Designing a minibinder for a DUF3846 domain-containing protein

The target is a DUF3846 domain-containing protein from Lentisphaerota.

Target sequence: MRGIKINPADRTITEVDVPNPNKSLQGLYDLIGCDLVQLVELDRGIILCCDEEGKLKPVTGAFTFFGNEELVIAGNAVILGGDASRFGKLHENIASFDMIVQWVAPEDVPEPKITLIPLAEERI

Starting binder sequence: DRLYLVRVNLSDGEDGILEFLLRASPPDLPPEARERAFRAWEDDLKEIAYLVHRAARKLENERGGRPPTSDEIAEIVERVAERRR

Predicted starting complex, target first:
Amino acid sequence: MRGIKINPADRTITEVDVPNPNKSLQGLYDLIGCDLVQLVELDRGIILCCDEEGKLKPVTGAFTFFGNEELVIAGNAVILGGDASRFGKLHENIASFDMIVQWVAPEDVPEPKITLIPLAEERI
Amino acid sequence: DRLYLVRVNLSDGEDGILEFLLRASPPDLPPEARERAFRAWEDDLKEIAYLVHRAARKLENERGGRPPTSDEIAEIVERVAERRR
């Protein structure tokens, strides 16, 4: 299946072939370099596949779309068509994404957080 | 024991936030040992939280993006905490 790979470390956007993404995520795992993907609907019929844990690894590159500070992707990503239930044909080309992708310096990536909030003492 | 609300924010956007309850006992040690022991204890709880997050997201991936229920999260928490005892 035709996809578009974003490599922020190299600052490249390329066409790729994703092997049977509706039958196995392995092709996405290999292209992104992860074992857990996050699916983000960028727009109707456009799905961004990225590393769910990209911010937990050394960040070598990052990017966003239209400067959206609430969606900063660390590491490689792959864009496919369809929706989260079923991947399909991507109608857009590299030029469409090249115009909207903005590279983000690794130091500007928000840090992931695990917060432990104590609720109550057992004594009254 | 204390009851903790664990908030895991490891992915993008507010939809990537996972919350669950965890019961744990912090260490009771002298000030110098307390900081190191508390950090080690906190790191262990964060590792549990990370394992819960990973299991929940793996289940979501296997379901085509449908998140786990509160009961399913609680079962994952119990399984992960028991394995580490």
């Amino acid at each position: 299946m035709r996809g578009i790979k974003i490599n922020p470390a190299d600052r490249t956007i390329t066409e790729v072939d994703v092997p049977n993404p509706n039958k196995s995520l392995q092709g996405l795992y290999d292209l992104i370099g992860c074992d857990l993907v996050q699916l983000v609907e960028l727009d109707r019929g456009i799905i961004l596949c990225c590393d769910e844990e990209g911010k937990l690894k050394p960040v070598t590159g990052a990017f966003t779309f239209f400067g959206n500070e609430e969606l900063v992707i660390a590491g490689n990503a792959v864009i496919l068509g369809g929706d989260a239930s079923r991947f399909g044909k991507l109608h857009e080309n590299i030029a469409s994404f090249d115009m909207i992708v903005q590279w983000v310096a690794p130091e500007d990536v928000p840090e992931p957080k695990i917060t432990l909030i104590p609720l109550a003492e057992e004594r009254i | 024991d204390r009851l903790y609300l664990v908030r895991v924010n490891l992915s993008d956007g507010e939809d990537g936030i996972l919350e669950f309850l965890l019961r744990a006992s912090p260490p009771d040690l002298p000030p110098e040992a307390r900081e190191r022991a508390f950090r080690a204890w906190e790191d262990d709880l964060k590792e549990i939280a990370y394992l819960v997050h990973r299991a929940a997201r793996k289940l979501e991936n296997e379901r085509g993006g449908r998140p786990p229920t509160s009961d399913e999260i609680a079962e994952i928490v119990e399984r992960v905490a028991e394995r580490r005892r």

Every structure and binding outcome described here comes from computational prediction, not measurement.

1. Do the binder edits Leu10 to Glu and Arg23 to Tyr favour binding or disfavour it? They are predicted to disfavour it. Position 10, in a loop, gains a negative charge, and position 23, in the second strand, loses a positive one. Neither this variant nor the start can be placed reliably on the target, so contacts offer no explanation. The start remains the working design.

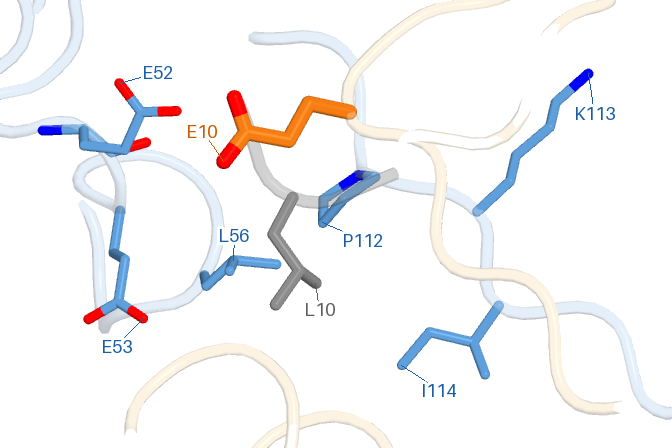
Leu10 to Glu near target Glu53, Leu56 and Ile114, with the old side chain in gray, the new one in orange and target residues in blue. Dashes in these pictures mark polar contacts in a single prediction; the text counts only contacts that most of the models share.

2. Do Tyr4 to Phe and Arg57 to Leu do anything to binding at all? Yes, they are expected to weaken it. The edits remove a hydroxyl from the binder's first strand and a positive charge from its first helix. With the binding position still uncertain, neither can be singled out, and both are dropped.

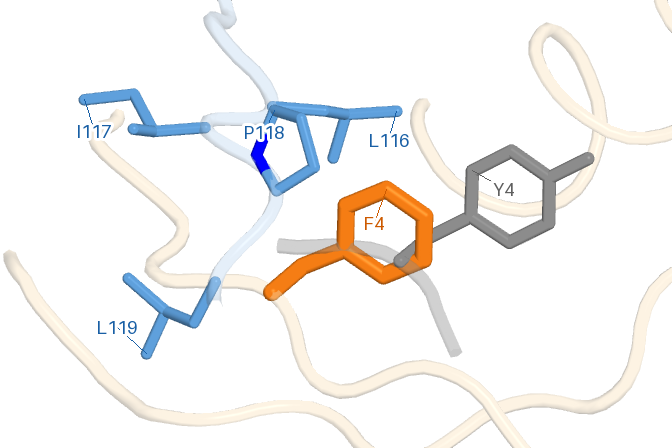
Tyr4 to Phe near target Leu116 and Pro118.

3. Would Asp12 to Pro and Ala49 to Pro hurt the binder's grip on the target? No, predicted binding holds about steady. Proline restricts the backbone, which a loop site like 12 may accept more readily than a helix site like 49. There is no dependable model of the complex before or after, however, so this says little about tolerance. The working design is unchanged.

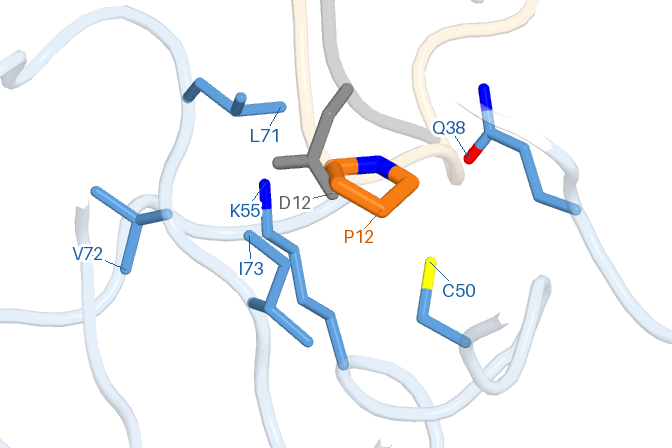
Asp12 to Pro near target Gln38, Lys55 and Leu71.

4. Would Arg2 to Ile and Gly65 to Met help or hurt the interaction? Help, by prediction, and the binder now takes up a defined position. Ile2, in the first strand, grazes target Pro118 and Glu121, while Met65, in a loop, rests against target Leu39. Methionine offers a hydrophobic contact that glycine cannot, and isoleucine suits a strand, so either could contribute. This becomes the working design.

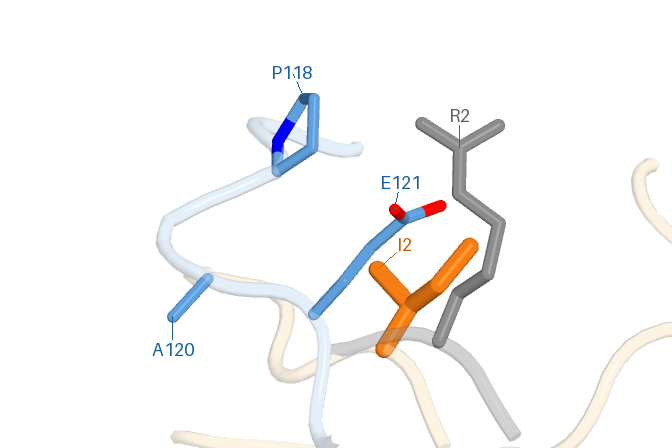
Arg2 to Ile beside target Pro118, Ala120 and Glu121.

5. How do Leu5 to Met and Lys46 to Met bear on binding? They are predicted neither to favour nor to disfavour it. Strand residue 5 keeps its backbone hydrogen bond with target Ile117 and its packing on Leu119, though it stops packing on Ile117. In the helix, Met46 lies against target Ile114 and Leu116 as lysine does, suggesting that the carbon chain matters more there than the charge. Neither edit is kept.

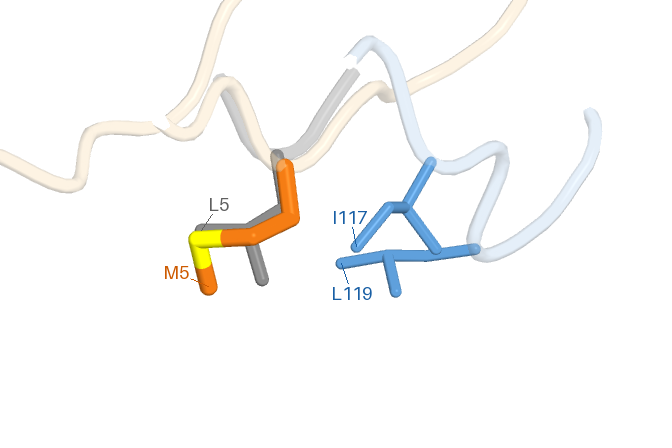
Leu5 to Met beside target Ile117 and Leu119.

6. Does Ile2 to Val confer improved recognition of the target? No, modelled recognition is essentially unaffected. Isoleucine only brushes target Pro118 and Glu121, and the smaller valine settles against Glu121. Elsewhere, binder Lys46 loses touch with target Leu116, and binder Asn61 with target Leu36. Either branched side chain seems adequate near the strand's tip, and Ile2 stays.

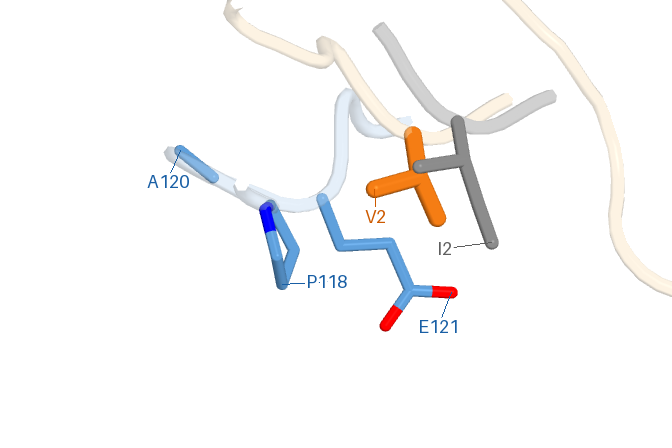
Ile2 to Val beside target Pro118 and Glu121.

7. Does Tyr4 to Leu favour binding or disfavour it? Neither, the prediction suggests. The tyrosine ring spans target Leu116 and Pro118, whereas leucine reaches only Pro118. This strand position apparently accepts a smaller hydrophobic side chain without needing a ring. The working design keeps Tyr4.

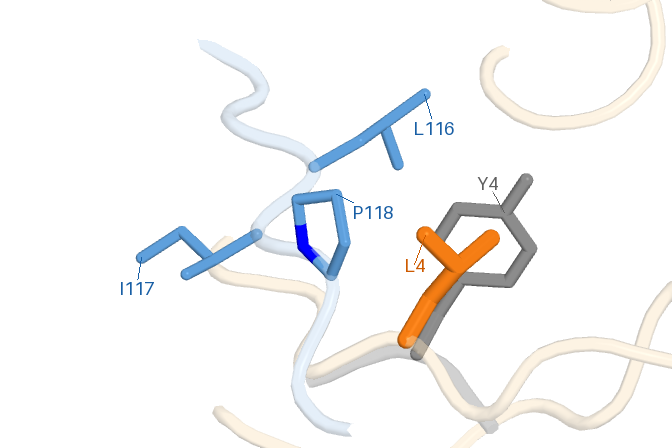
Tyr4 to Leu beside target Leu116 and Pro118.

8. Does Leu3 to Gln do anything to binding at all? Not really, it is computed to be neutral. Both residues pair with target Leu119 through a backbone hydrogen bond, which probably explains why a polar side chain is tolerated at this strand position. A backbone bond also appears between binder Gly13 and target Glu70, without evident benefit. The edit is set aside.

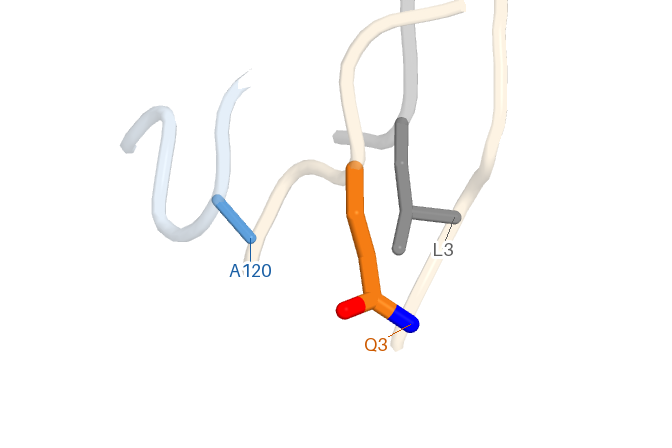
Leu3 to Gln near target Ala120.

9. Would Asp1 to Ser hurt the binder's grip? No, it is expected to improve it. Aspartate, at the start of the first strand, makes only glancing contact with target Glu121, while serine forms a backbone hydrogen bond with Glu122. Binder Ile2 also settles onto target Pro118, and binder Arg23 onto target Glu122. Removing a negative charge beside these glutamates plausibly lets the strands pair further along. Ser1 joins the working design.

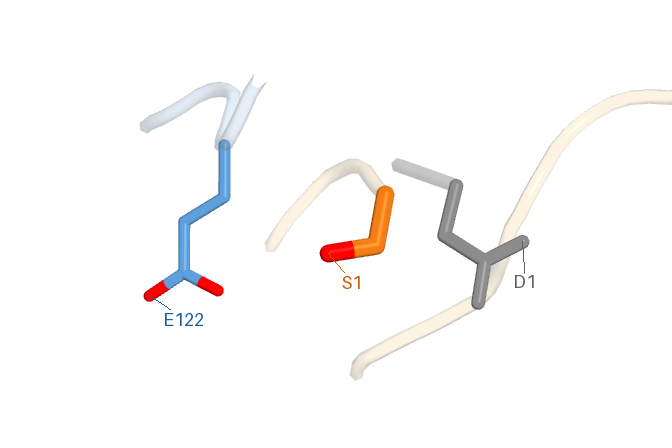
Asp1 to Ser beside target Glu122.

10. Would Arg54 to Leu and Arg57 to Trp help or hurt the interaction? Hurt, and the predicted loss is large. In the working design's helix, Arg54 forms salt bridges with target Asp35 and Glu53, while Arg57 bridges to Glu52 and lies against Glu52 and Leu36. The variant can no longer be placed reliably. Hydrophobic replacements cannot pair with this acidic patch, a likely cause, though the blame cannot be divided between them. Both arginines stay.

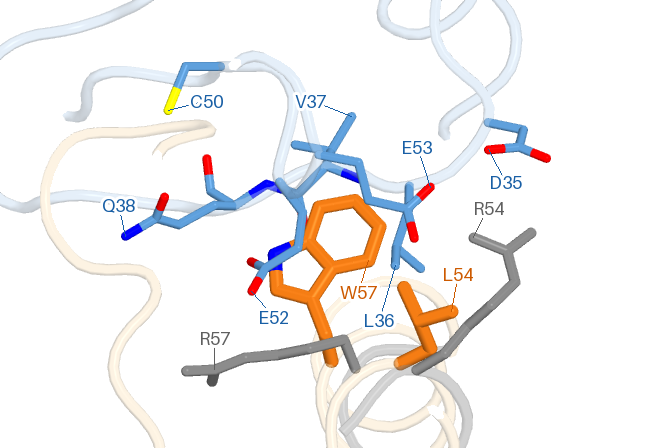
Arg57 to Trp and Arg54 to Leu, laid onto the earlier design's pose, near target Asp35, Leu36, Glu52 and Glu53.

11. Where do Asn9 to Glu and Leu10 to Ile leave binding? Stronger, according to the prediction. Strand residue 9 keeps its backbone bond with target Lys113, and glutamate adds packing and a salt bridge to that lysine. In the loop, Ile10 retains leucine's contacts with target Leu56 and Pro112 but not Ile114. Binder Arg23 also stops packing on target Glu122. The new charge pair is an appealing explanation, but it is not tested alone. Both edits are carried forward.

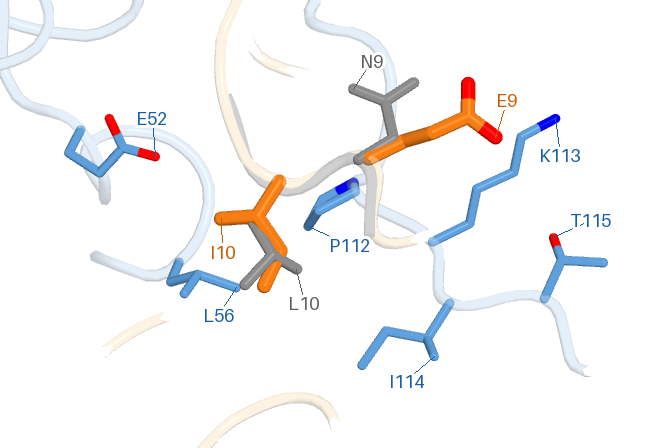
Leu10 to Ile and Asn9 to Glu beside target Leu56, Pro112, Lys113 and Ile114.

12. Do Tyr4 to Phe and Asp12 to Ala confer improved recognition? Yes, modelled recognition improves. Phe4 covers target Leu116 and Pro118 just as tyrosine does. In the loop, Ala12 keeps the backbone's hydrogen bond to target Gln38 but gives up aspartate's salt bridge with Lys55 and its packing on Leu71 and Ile73. Lost contacts do not explain a gain, although removing polar groups from hydrophobic surroundings might. Both edits enter the working design, with the credit unresolved. Since variant 2 also carries Phe4, its setback may owe more to losing Arg57.

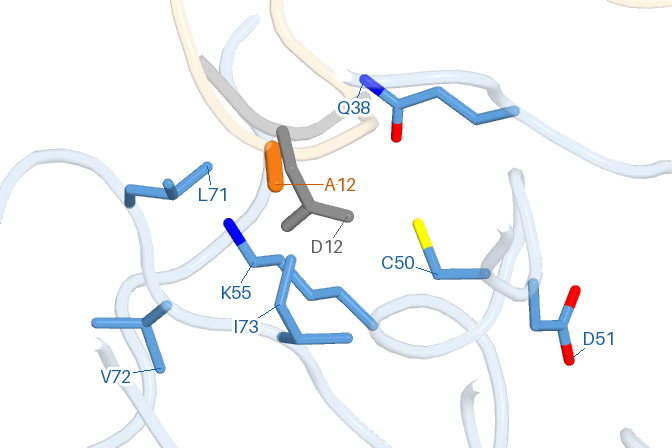
Asp12 to Ala near target Gln38, Lys55, Leu71 and Ile73.

13. Do Gly13 to Trp and Lys46 to Ile favour binding or disfavour it? They are predicted to disfavour it. Loop residue Gly13 only skims target Glu70 and Leu71, while tryptophan presses against Gln38, Val40 and Leu71. In the helix, Ile46 preserves lysine's contacts with target Ile114 and Leu116. The added packing does not account for the decline. The loop may need glycine's flexibility, or a residue branched so near the backbone may suit the helix poorly. Both edits are dropped.

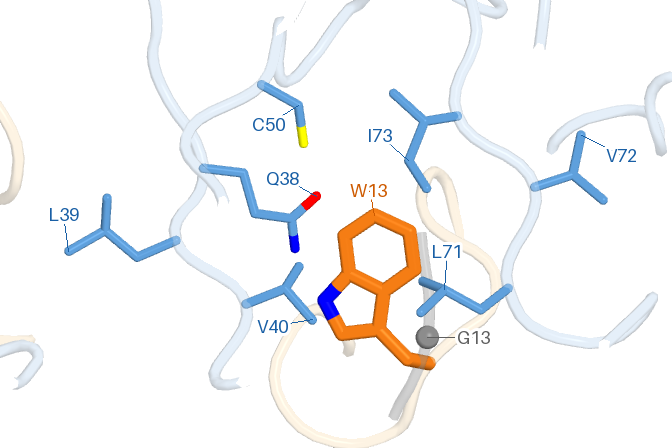
Gly13 to Trp beside target Gln38, Val40 and Leu71.

14. Do Arg7 to Leu and Val8 to Asp do anything to binding at all? Yes, they are expected to weaken it greatly. In the first strand, Leu7 keeps the backbone bond with target Thr115 and adds packing on Ile117, while Asp8 takes valine's place against target Ile114. Binder Ile10 gains contact with target Ile114, and binder Arg54 loses it with target Leu36. Pressing a charge against a hydrophobic residue is the likeliest problem, especially as aspartate suits strands poorly, but Leu7 cannot be cleared. Neither edit is kept.

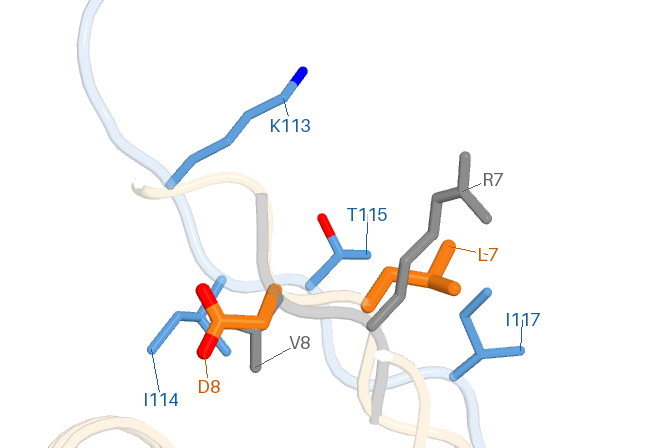
Arg7 to Leu and Val8 to Asp beside target Ile114, Thr115 and Ile117.

15. Would Ser11 to Gly hurt the binder's grip? No, the predicted grip improves. Serine's hydrogen bond to target Glu52 disappears, and glycine merely brushes Gln38, Glu52 and Lys55. Binder Ile10 and Tyr50 now pack on target Glu53, leaving target Pro112 and Leu56 respectively, and binder His53 loses its hydrogen bond to target Glu52. Glycine may let the loop adopt a more comfortable shape, although the contacts alone do not show why this helps. Gly11 joins the working design.

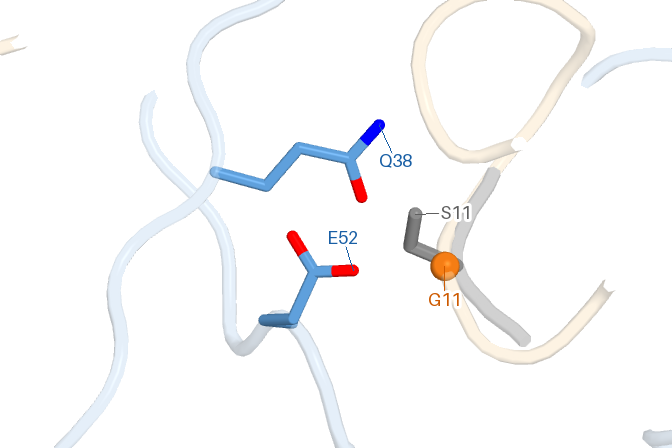
Ser11 to Gly near target Gln38 and Glu52.

16. Would Leu3 to Tyr help or hurt the interaction? Neither, really, in the prediction. The backbone bonds with target Leu119 and Ala120 persist, and both Tyr3 and binder Ser1 gain packing on target Glu122. As with glutamine earlier, this strand position seems to work mainly through its backbone. Leu3 stays.

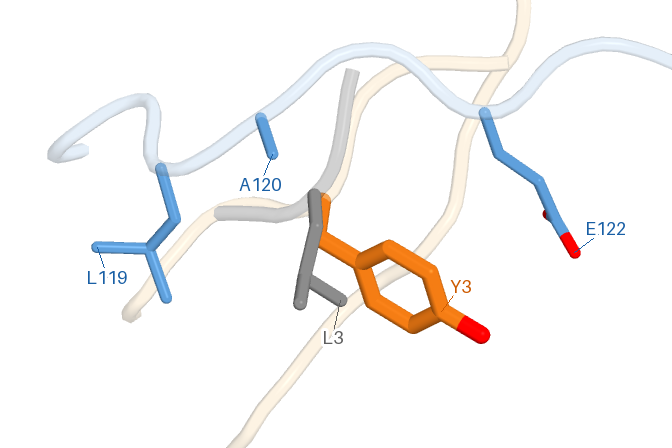
Leu3 to Tyr beside target Leu119, Ala120 and Glu122.

17. What do Glu42 to Leu and Lys58 to Arg mean for binding? They are predicted to leave it much as it is. Both sit in the first helix. Leu42, like glutamate, only skims target Leu116. Arg58 keeps lysine's packing on target Leu36 and adds a salt bridge to Asp35 and a hydrogen bond to its backbone. These bonds bring no evident gain, perhaps because they compete with water. The working design is unchanged.

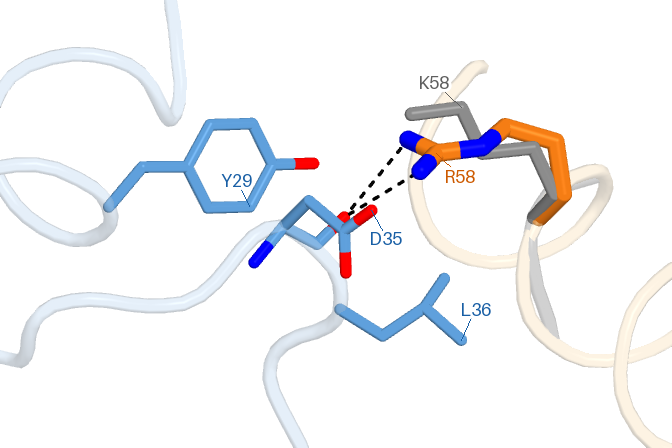
Lys58 to Arg near target Tyr29, Asp35 and Leu36.

The best design overall is variant 15, which is predicted to bind far better than the start and has a confidently modelled interface. It carries Asp1 to Ser, Arg2 to Ile, Tyr4 to Phe, Asn9 to Glu, Leu10 to Ile, Ser11 to Gly, Asp12 to Ala and Gly65 to Met.

Final binder sequence: SILFLVRVEIGAGEDGILEFLLRASPPDLPPEARERAFRAWEDDLKEIAYLVHRAARKLENERGMRPPTSDEIAEIVERVAERRR

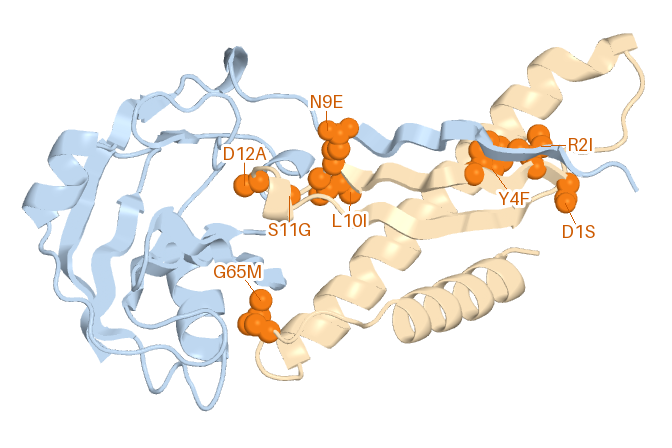
The whole final complex, with the target in pale blue, the binder in pale orange and the side chains that differ from the start as orange spheres.

What does this target want from a binder? The predictions favour a strand that pairs with target residues 113 to 122 through the backbones of binder positions 1, 3, 5, 7 and 9. Position 3 accepts varied side chains, while 1 does better with serine than aspartate, and glutamate at 9 complements target Lys113. Hydrophobic residues at binder 2, 4, 5, 6 and 8 cover target Ile114 and Leu116 to Leu119. In the following loop, the favoured combination is isoleucine at 10, against target Glu53 and Leu56, then small residues at 11 to 13.

The helix supplies the other side of the modelled grip. Binder Leu45, Lys46 and Ala49 add nonpolar cover over target Ile114 and Leu116, while binder Arg54 and Arg57 meet target Asp35, Glu52 and Glu53, with binder Tyr50 and His53 alongside. Binder Asn61 hydrogen bonds to target Tyr29 and the backbone of Val37, and binder Met65, in a loop, rests on target Leu39.

Above all, the predictions argue against making binder 54 and 57 hydrophobic together. Charge at binder 8 and bulk at 13 also look risky, though each is seen only alongside another edit.